Side-chain replacements in a minibinder against a response regulator

The target is a response regulator, possibly a single domain of it.

Target sequence: MTHAQNHTILLAEDDRSAREVTALVLEAEGYHVITTSNGTRALNILLQDATIGLLVSDIHMPGGIDGIELAQRVQMNRQIRIMLISADPRGSFAYFPENVTFLSKPYDRRALLGAVGGLLHGALM

Starting binder sequence: SPLIKLRQFVRELLSAPNLKLFKRIFKLYKRFFSENKKSIKNDPQLKKEYKEAQKLIKKRYKELAQ

The two are predicted to dock like this:
């Protein structure tokens, strides 16, 4: 890749409808989106694919590790931007990893795309 | 929770920038309704918000279809 304009997002979301809608919205904006339904698979994909620049993950996921643990493990292994999504208030988590963006459900298209754009474009601009 | 999912669908449909994306999201919304039909019938809060959602979504469709 000769330019830093091509952004790949890994979307980890266990709910089929939420996963499909979020992927559609991000793809409509031009992002390349890889989807998965659990945190353990998300971690494996991130370890194998260095082109992924942003992890967008639900906090509550079945399959062994949740989104907070996923974020912690990812931060131990590589430099990547991370956004965690939950319907629970951010203050309700006893522990929340540093340098991770939080997005509350329900959110609209503007909130999602604003947060994603800020994470992928803001640090290099 | 079906109520949170309903609210999320409504926000996505109302904020869709054009009819093409609206229709793709609406297809997923119809599947959500089919999968949660009993919950919508049996939960007064969910039923109320679903009825309100139908009105808002219909209005948004008309706006985008012009």
């Amino acid at each position: 890749m000769t330019h830093a304009q091509n952004h790949t997002i890994l979307l980890a979301e266990d709910d089929r409808s939420a996963r499909e809608v979020t992927a559609l919205v991000l793809e409509a904006e031009g992002y390349h989106v890889i989807t998965t339904s659990n945190g353990t698979r998300a971690l494996n994909i991130l370890l194998q694919d260095a082109t992924i620049g942003l992890l967008v993950s639900d906090i509550h996921m079945p399959g062994g590790i949740d989104g907070i643990e996923l974020a912690q493990r990812v931060q131990m292994n590589r430099q990547i931007r991370i956004m965690l999504i939950s319907a629970d208030p951010r203050g309700s988590f006893a522990y929340f990893p540093e340098n991770v963006t939080f997005l509350s459900k329900p959110y609209d298209r503007r909130a999602l795309l604003g947060a994603v754009g800020g994470l992928l474009h803001g640090a290099l601009m | 929770s079906p109520l949170i999912k309903l609210r999320q669908f409504v926000r996505e449909l109302l904020s869709a920038p054009n009819l093409k994306l609206f229709k793709r999201i609406f297809k997923l919304y119809k599947r959500f309704f089919s999968e949660n039909k009993k919950s919508i019938k049996n939960d007064p809060q969910l039923k109320k918000e679903y009825k309100e959602a139908q009105k808002l979504i219909k209005k948004r469709y008309k706006e985008l279809a012009q």

All structures and binding outcomes here are computed predictions, and none has been measured in an experiment.

Trial 1. Explain whether the binder's I25V variant gains or loses predicted affinity compared with the baseline, the best design so far, which is now the starting sequence.

Result: It loses predicted affinity. I25, in the binder's second helix, rests against target V21, whereas valine keeps no steady contact with the target. Valine is one carbon shorter and probably cannot reach this nonpolar surface as well. The baseline keeps I25.

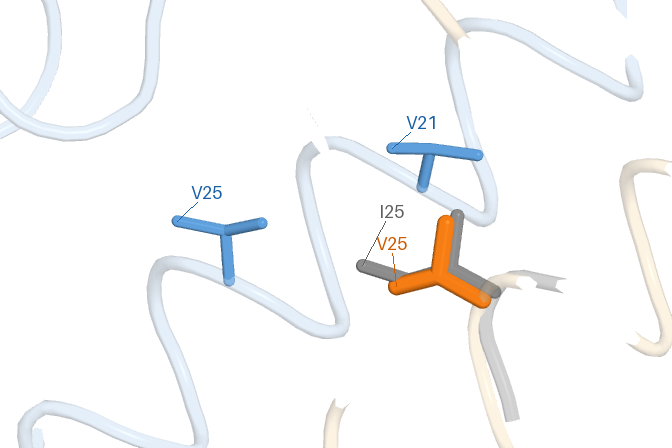
I25V beside target V21 and V25, with the old side chain gray, the new one orange and target residues blue. Dashes in these pictures mark polar contacts in a single prediction; a bond that most other predictions lack is treated as absent in the text.

Trial 2. Does R11A+R31K improve predicted binding, or is it a liability?

Result: It greatly improves predicted binding and becomes the baseline. In the binder's first helix, R11 lies across target loop residues P106, Y107 and D108, while alanine touches only D108. In the second helix, K31 gives up arginine's salt bridge to target E20 and stays near the like charge of target R16. Binder S15 gains packing against target D108 and R109, so the first helix may settle better against the loop, but neither replacement can be credited alone.

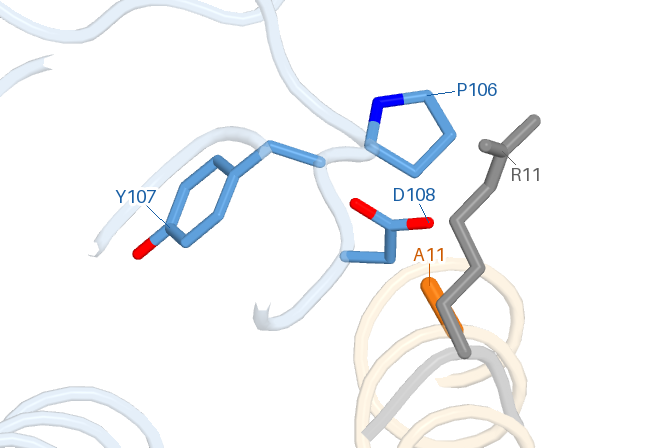
R11A beside target P106, Y107 and D108.

Trial 3. Is F9A+L28K expected to leave the target bound more firmly than the baseline does?

Result: No, far less firmly in the prediction. In the baseline, F9 of the first helix covers target S17 and V21, and L28 of the second meets target E20 and V21. The variant cannot be placed reliably on the target. Removing a ring and introducing a charge probably spoils the nonpolar packing around target V21, and neither replacement is kept.

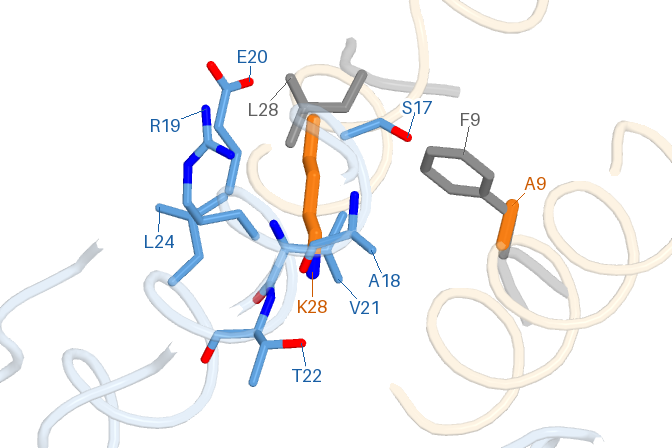
F9A+L28K laid onto the earlier design's pose, with target residues including S17, E20, V21 and L24.

Trial 4. Explain whether K5N+L28H gains or loses predicted affinity compared with the baseline.

Result: It loses a great deal of predicted affinity and is set aside. No dependable bound arrangement emerges. Asparagine lacks the charge with which K5, in the binder's first helix, pairs with target D15. Histidine puts a more polar ring where binder L28 meets target E20 and V21. Either replacement could be responsible, although losing L28 is common to this trial and the previous one.

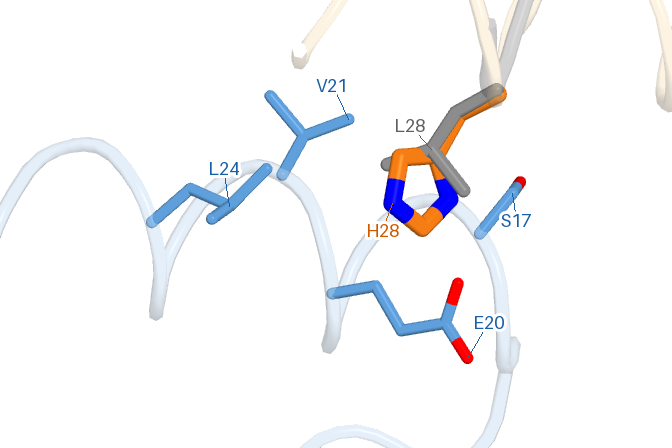
L28H laid onto the earlier design's pose, with target S17, E20, V21 and L24.

Trial 5. Does S15Q+E35Y improve modelled binding, or is it a liability?

Result: It is a large predicted liability, so the baseline stands. S15, in the binder's first helix, nestles against target D108 and R109 and hydrogen bonds to the latter's backbone. E35, in the second, forms a salt bridge with target R16. Glutamine may be too long for serine's niche, and tyrosine carries no negative charge, but the variant's placement is too uncertain to tell which matters.

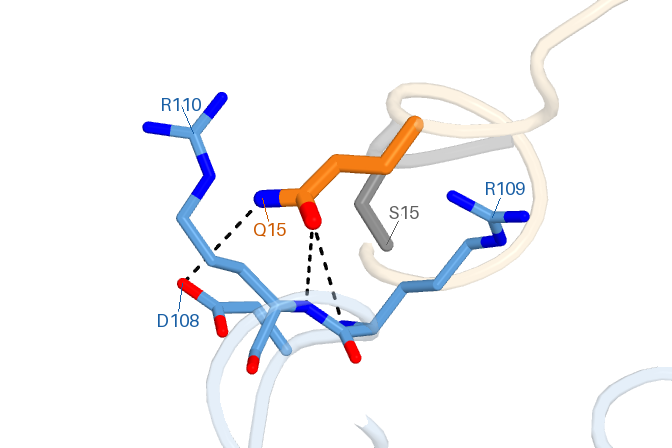
S15Q beside target D108, R109 and R110.

Trial 6. Would I4L+A11S be predicted to hold the target more firmly than the baseline does?

Result: No, the predicted hold is far weaker, and the pair is dropped. Both positions lie in the binder's first helix. L4 touches target A87 as isoleucine does, while S11 only grazes target P106, Y107 and D108, in place of alanine's packing against D108. Binder Q8 gains contact with target P106. These modest shifts do not explain so large a loss.

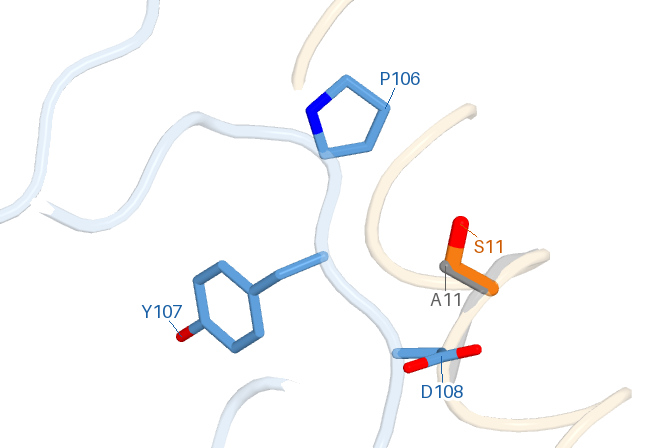
A11S beside target P106, Y107 and D108.

Trial 7. Explain whether E12L gains or loses predicted affinity relative to the baseline.

Result: It gains predicted affinity and is carried forward. E12, in the binder's first helix, touches only target V21, whereas leucine reaches target V21, V25, Y107 and D108. Binder I4 also picks up target K105, and binder Q8 picks up target P106. A hydrophobic side chain probably suits these valines and the tyrosine better than a carboxylate, which is costly to withdraw from water.

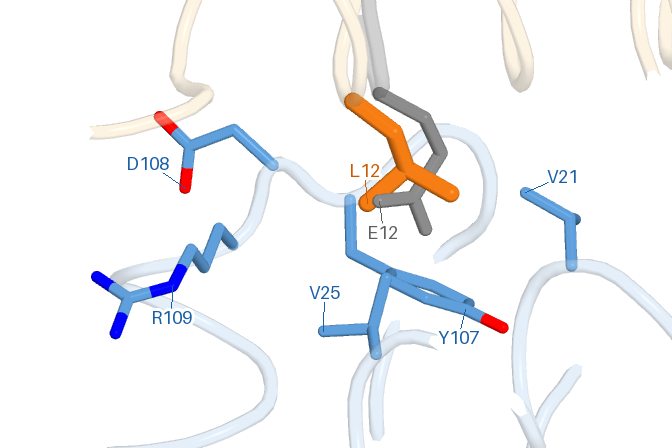
E12L among target V21, V25, Y107, D108 and R109.

Trial 8. Does F33I improve predicted binding, or is it a liability?

Result: Neither; it is predicted to be neutral. Position 33, in the binder's second helix, makes no lasting target contact with either side chain, which probably explains why exchanging one hydrophobic residue for another matters little. The baseline keeps F33.

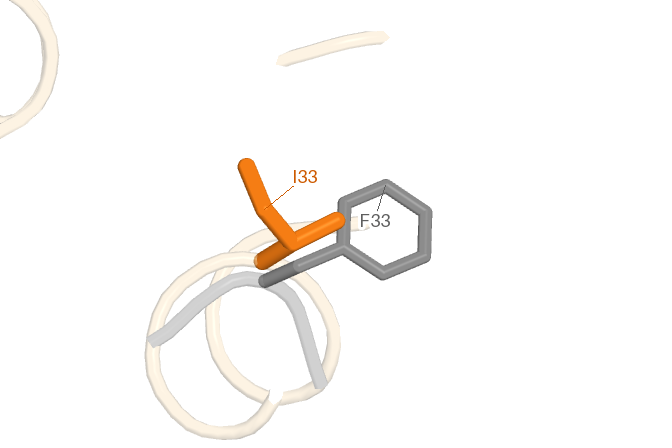
F33I, with no target residue close enough to be drawn.

Trial 9. Is I25Y expected to leave the target bound more firmly than the baseline does?

Result: No, far less firmly as modelled, so I25 stays. Tyrosine extends this second-helix position's contacts from target V21 to target L24 and V25, and binder F32 now meets target S17. However, binder I4 loses target K105, and binder R7 and Q8 lose target P106. The bulky ring may lever the first helix off the target loop. Together with I25V, this suggests a space sized for isoleucine.

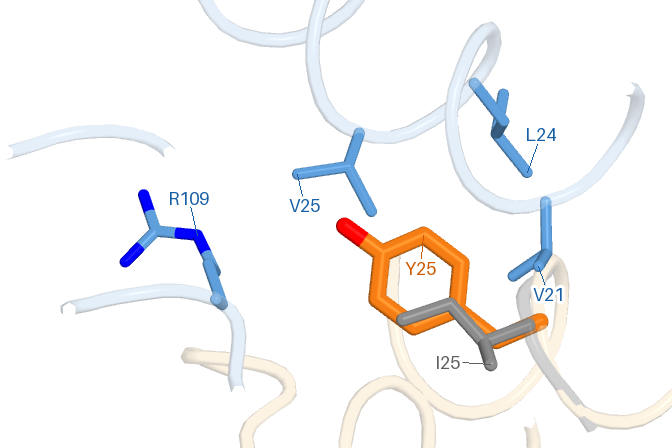
I25Y beside target V21, L24, V25 and R109.

Trial 10. Explain whether I4T+L12F gains or loses predicted affinity compared with the baseline.

Result: Neither; predicted affinity is conserved, and the baseline is unchanged. In the binder's first helix, F12 keeps leucine's partners and adds target R109 and L112. Binder T4 loses target A87 and only brushes target K105, while binder Q8 loses target P106. Position 12 appears to accept a larger hydrophobic group, though a gain at one site could be masking a loss at the other.

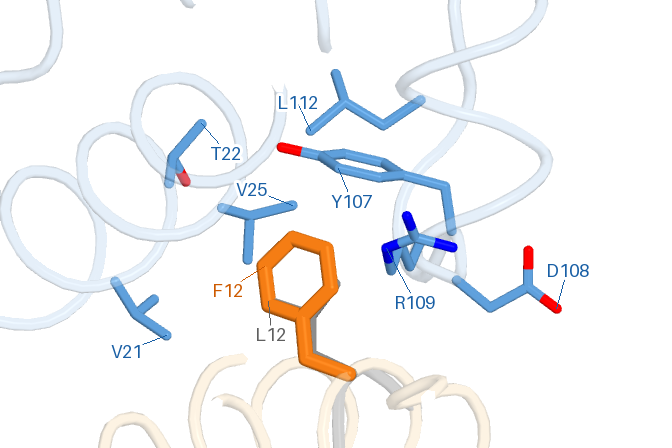
L12F among target residues including V21, V25, Y107, R109 and L112.

Trial 11. Does L21F+F32H improve computed binding, or is it a liability?

Result: It is a predicted liability and is not kept. In the binder's second helix, L21 touches target A28, and phenylalanine adds target L24, V25 and R109. Binder H32 meets target S17, where F32 has no steady partner. Binder L12 gains target R109, while binder K31 stops packing against target R16. The broader contact does not explain the loss, which cannot be assigned to either replacement.

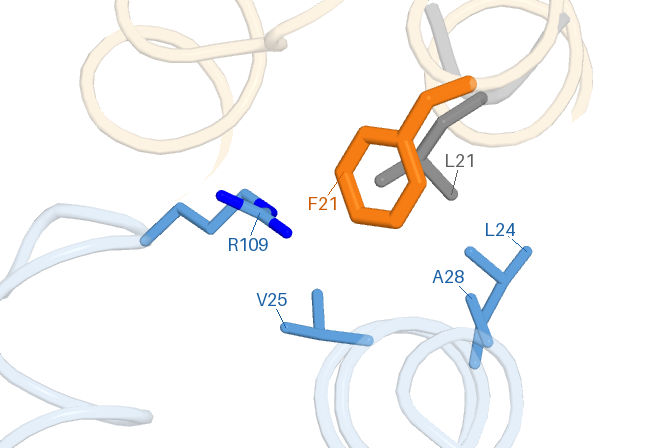
L21F beside target L24, V25, A28 and R109.

Trial 12. Would A11G+E35K be expected to hold the target more firmly than the baseline does?

Result: No, the expected hold is weaker, and the baseline stands. Without alanine's methyl group against target D108, binder G11 only skims that residue and target R109. Binder K35 loses the salt bridge to target R16. Binder L12 also trades target Y107 for R109, and binder K31 no longer rests against target R16. Glycine may loosen the first helix, and the charge reversal may be unwelcome near arginine, but their effects are not separated.

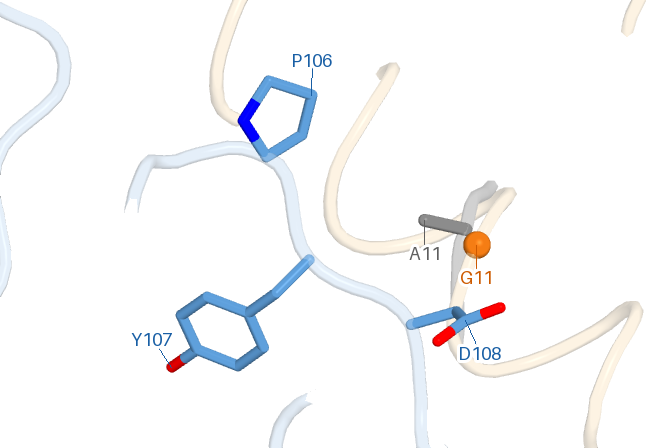
A11G beside target P106, Y107 and D108.

Trial 13. Explain whether K5T+K31R gains or loses predicted affinity relative to the baseline.

Result: It gains predicted affinity and becomes the baseline. At binder position 5, a hydrogen bond to target D15 takes the place of a salt bridge. Restoring binder R31 brings back its salt bridge to target E20, still near the positive target R16. Binder L12 loses target Y107, and binder L21 loses target A28. A more compact residue at 5, the recovered charge pair, or both may account for the gain.

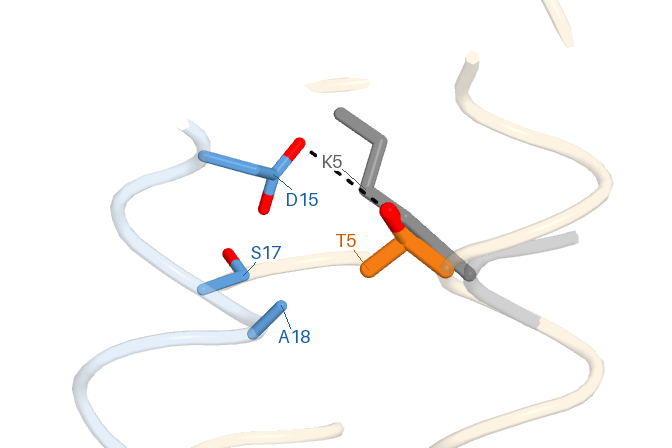
K5T beside target D15, S17 and A18.

Trial 14. Does Q8I improve predicted binding, or is it a liability?

Result: Neither; it is neutral in the prediction, and Q8 stays. This glutamine in the binder's first helix lies against target P106 and Y107 and hydrogen bonds to the latter's backbone. Isoleucine cannot form that bond but touches target K105, P106 and Y107. The added packing may make up for the lost polar contact.

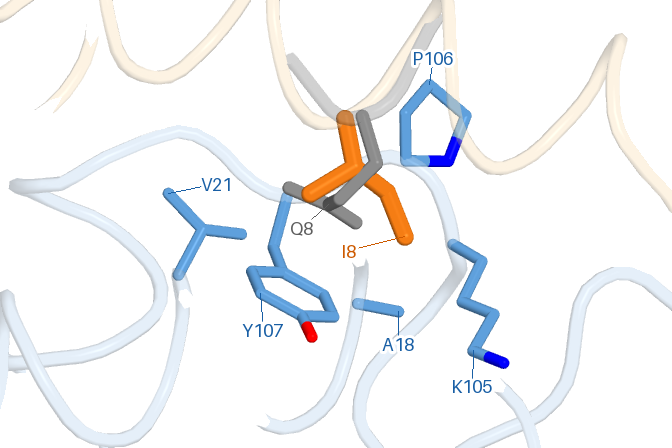
Q8I beside target A18, V21, K105, P106 and Y107.

Trial 15. Is A11K predicted to leave the target bound more firmly than the baseline does?

Result: No, about as firmly in the model, so A11 stays. Lysine spreads across target P106, Y107 and D108, much as the starting arginine does, and binder L21 gains target L24. A long, positive side chain is therefore tolerated here, which cautions against attributing the gain in trial 2 simply to removing bulk or charge.

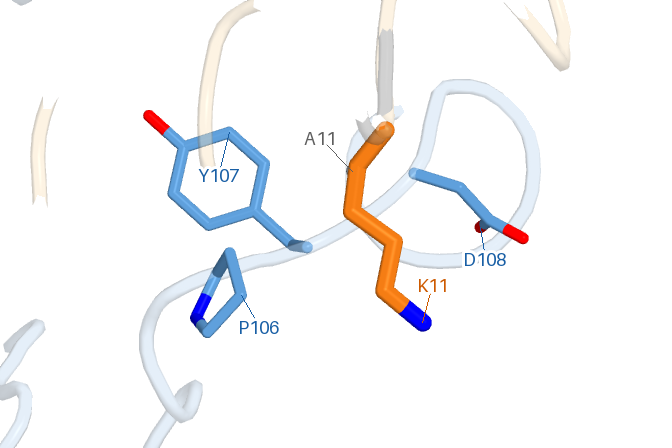
A11K beside target P106, Y107 and D108.

Trial 16. Explain whether T5V gains or loses predicted affinity compared with the baseline.

Result: Neither; predicted affinity is conserved, and T5 stays. Valine resembles threonine in shape but has no hydroxyl, so it loses the hydrogen bond to target D15 and only grazes target D15, S17 and A18. That bond appears dispensable and is unlikely to explain the gain in trial 13 by itself.

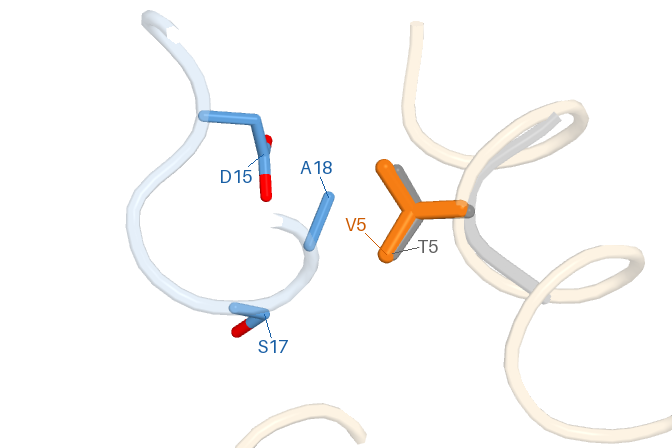
T5V beside target D15, S17 and A18.

Trial 17. Does E35D improve modelled binding, or is it a liability?

Result: Neither; it is predicted to be neutral, and E35 stays. Aspartate keeps the negative charge on the binder's second helix but is shorter, and the salt bridge to target R16 disappears. The direct pairing seems to contribute little, although a negative charge nearby may still help.

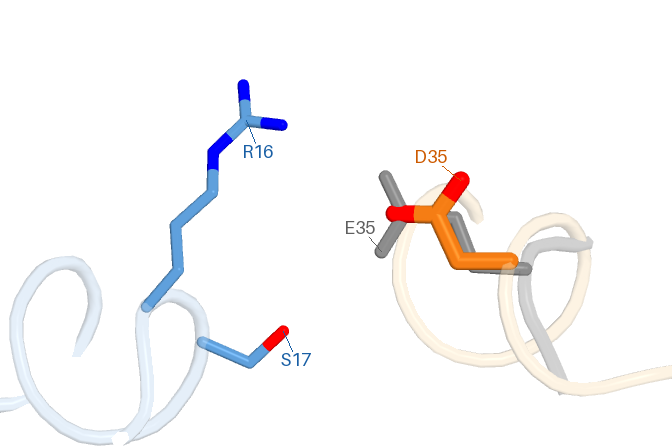
E35D beside target R16 and S17.

Trial 18. Would L28K+F32N be expected to hold the target more firmly than the baseline does?

Result: No, the predicted hold is far weaker, and neither replacement is kept. In the baseline's second helix, L28 lies against target E20, V21 and L24, and F32 against target S17. With both made polar, no trustworthy bound arrangement is found. Every variant lacking L28 behaves this way, suggesting that its hydrophobic packing matters, though it is never replaced alone.

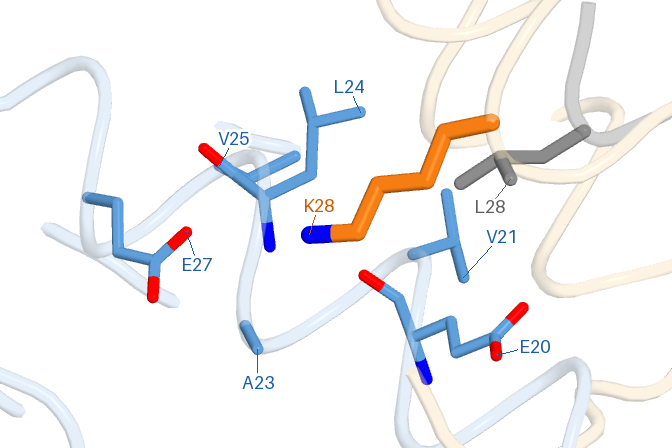
L28K laid onto the earlier design's pose, with target residues including E20, V21 and L24.

The best design overall comes from trial 13. It differs from the start by K5T+R11A+E12L, with position 31 back to arginine, and its predicted binding is far better, with a confidently modelled interface.

Final binder sequence: SPLITLRQFVALLLSAPNLKLFKRIFKLYKRFFSENKKSIKNDPQLKKEYKEAQKLIKKRYKELAQ

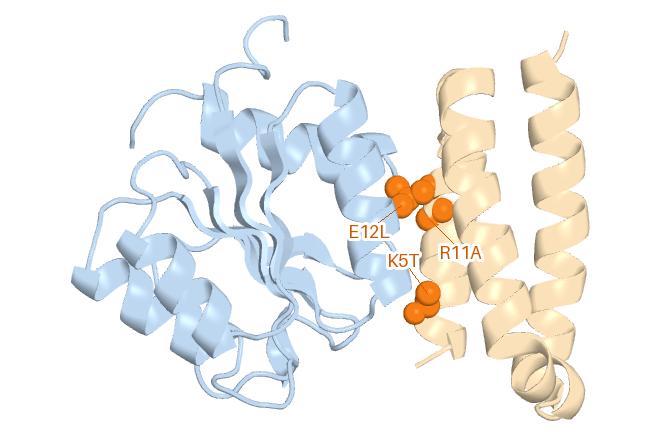
The whole final complex, with the target pale blue, the binder pale orange and side chains that differ from the start as orange spheres.

The predictions favor a binder that covers target V21, L24 and V25 with well-fitted hydrophobic side chains. The clearest evidence is at binder position 12, where leucine outperforms glutamate and phenylalanine appears tolerated, and position 25, where isoleucine outperforms both the smaller valine and the larger tyrosine. Binder F9 and L28 complete this patch, although the support for them comes from paired replacements.

Along the target loop from P106 to R109, the favored design has binder S15 bonding to the backbone, while position 8 accepts glutamine or isoleucine and position 11 alanine or lysine. Near target D15, a compact threonine or valine serves at binder position 5. Binder R31 pairs with target E20, and either acidic residue suits binder position 35 near target R16.

The predictions argue against resizing I25 and, less directly, against polar residues at 28, removing the ring at 9, lengthening S15, or placing serine or glycine at 11. Extra contacts alone do not ensure better predicted binding, especially when they come at the expense of the first helix's fit against the target loop.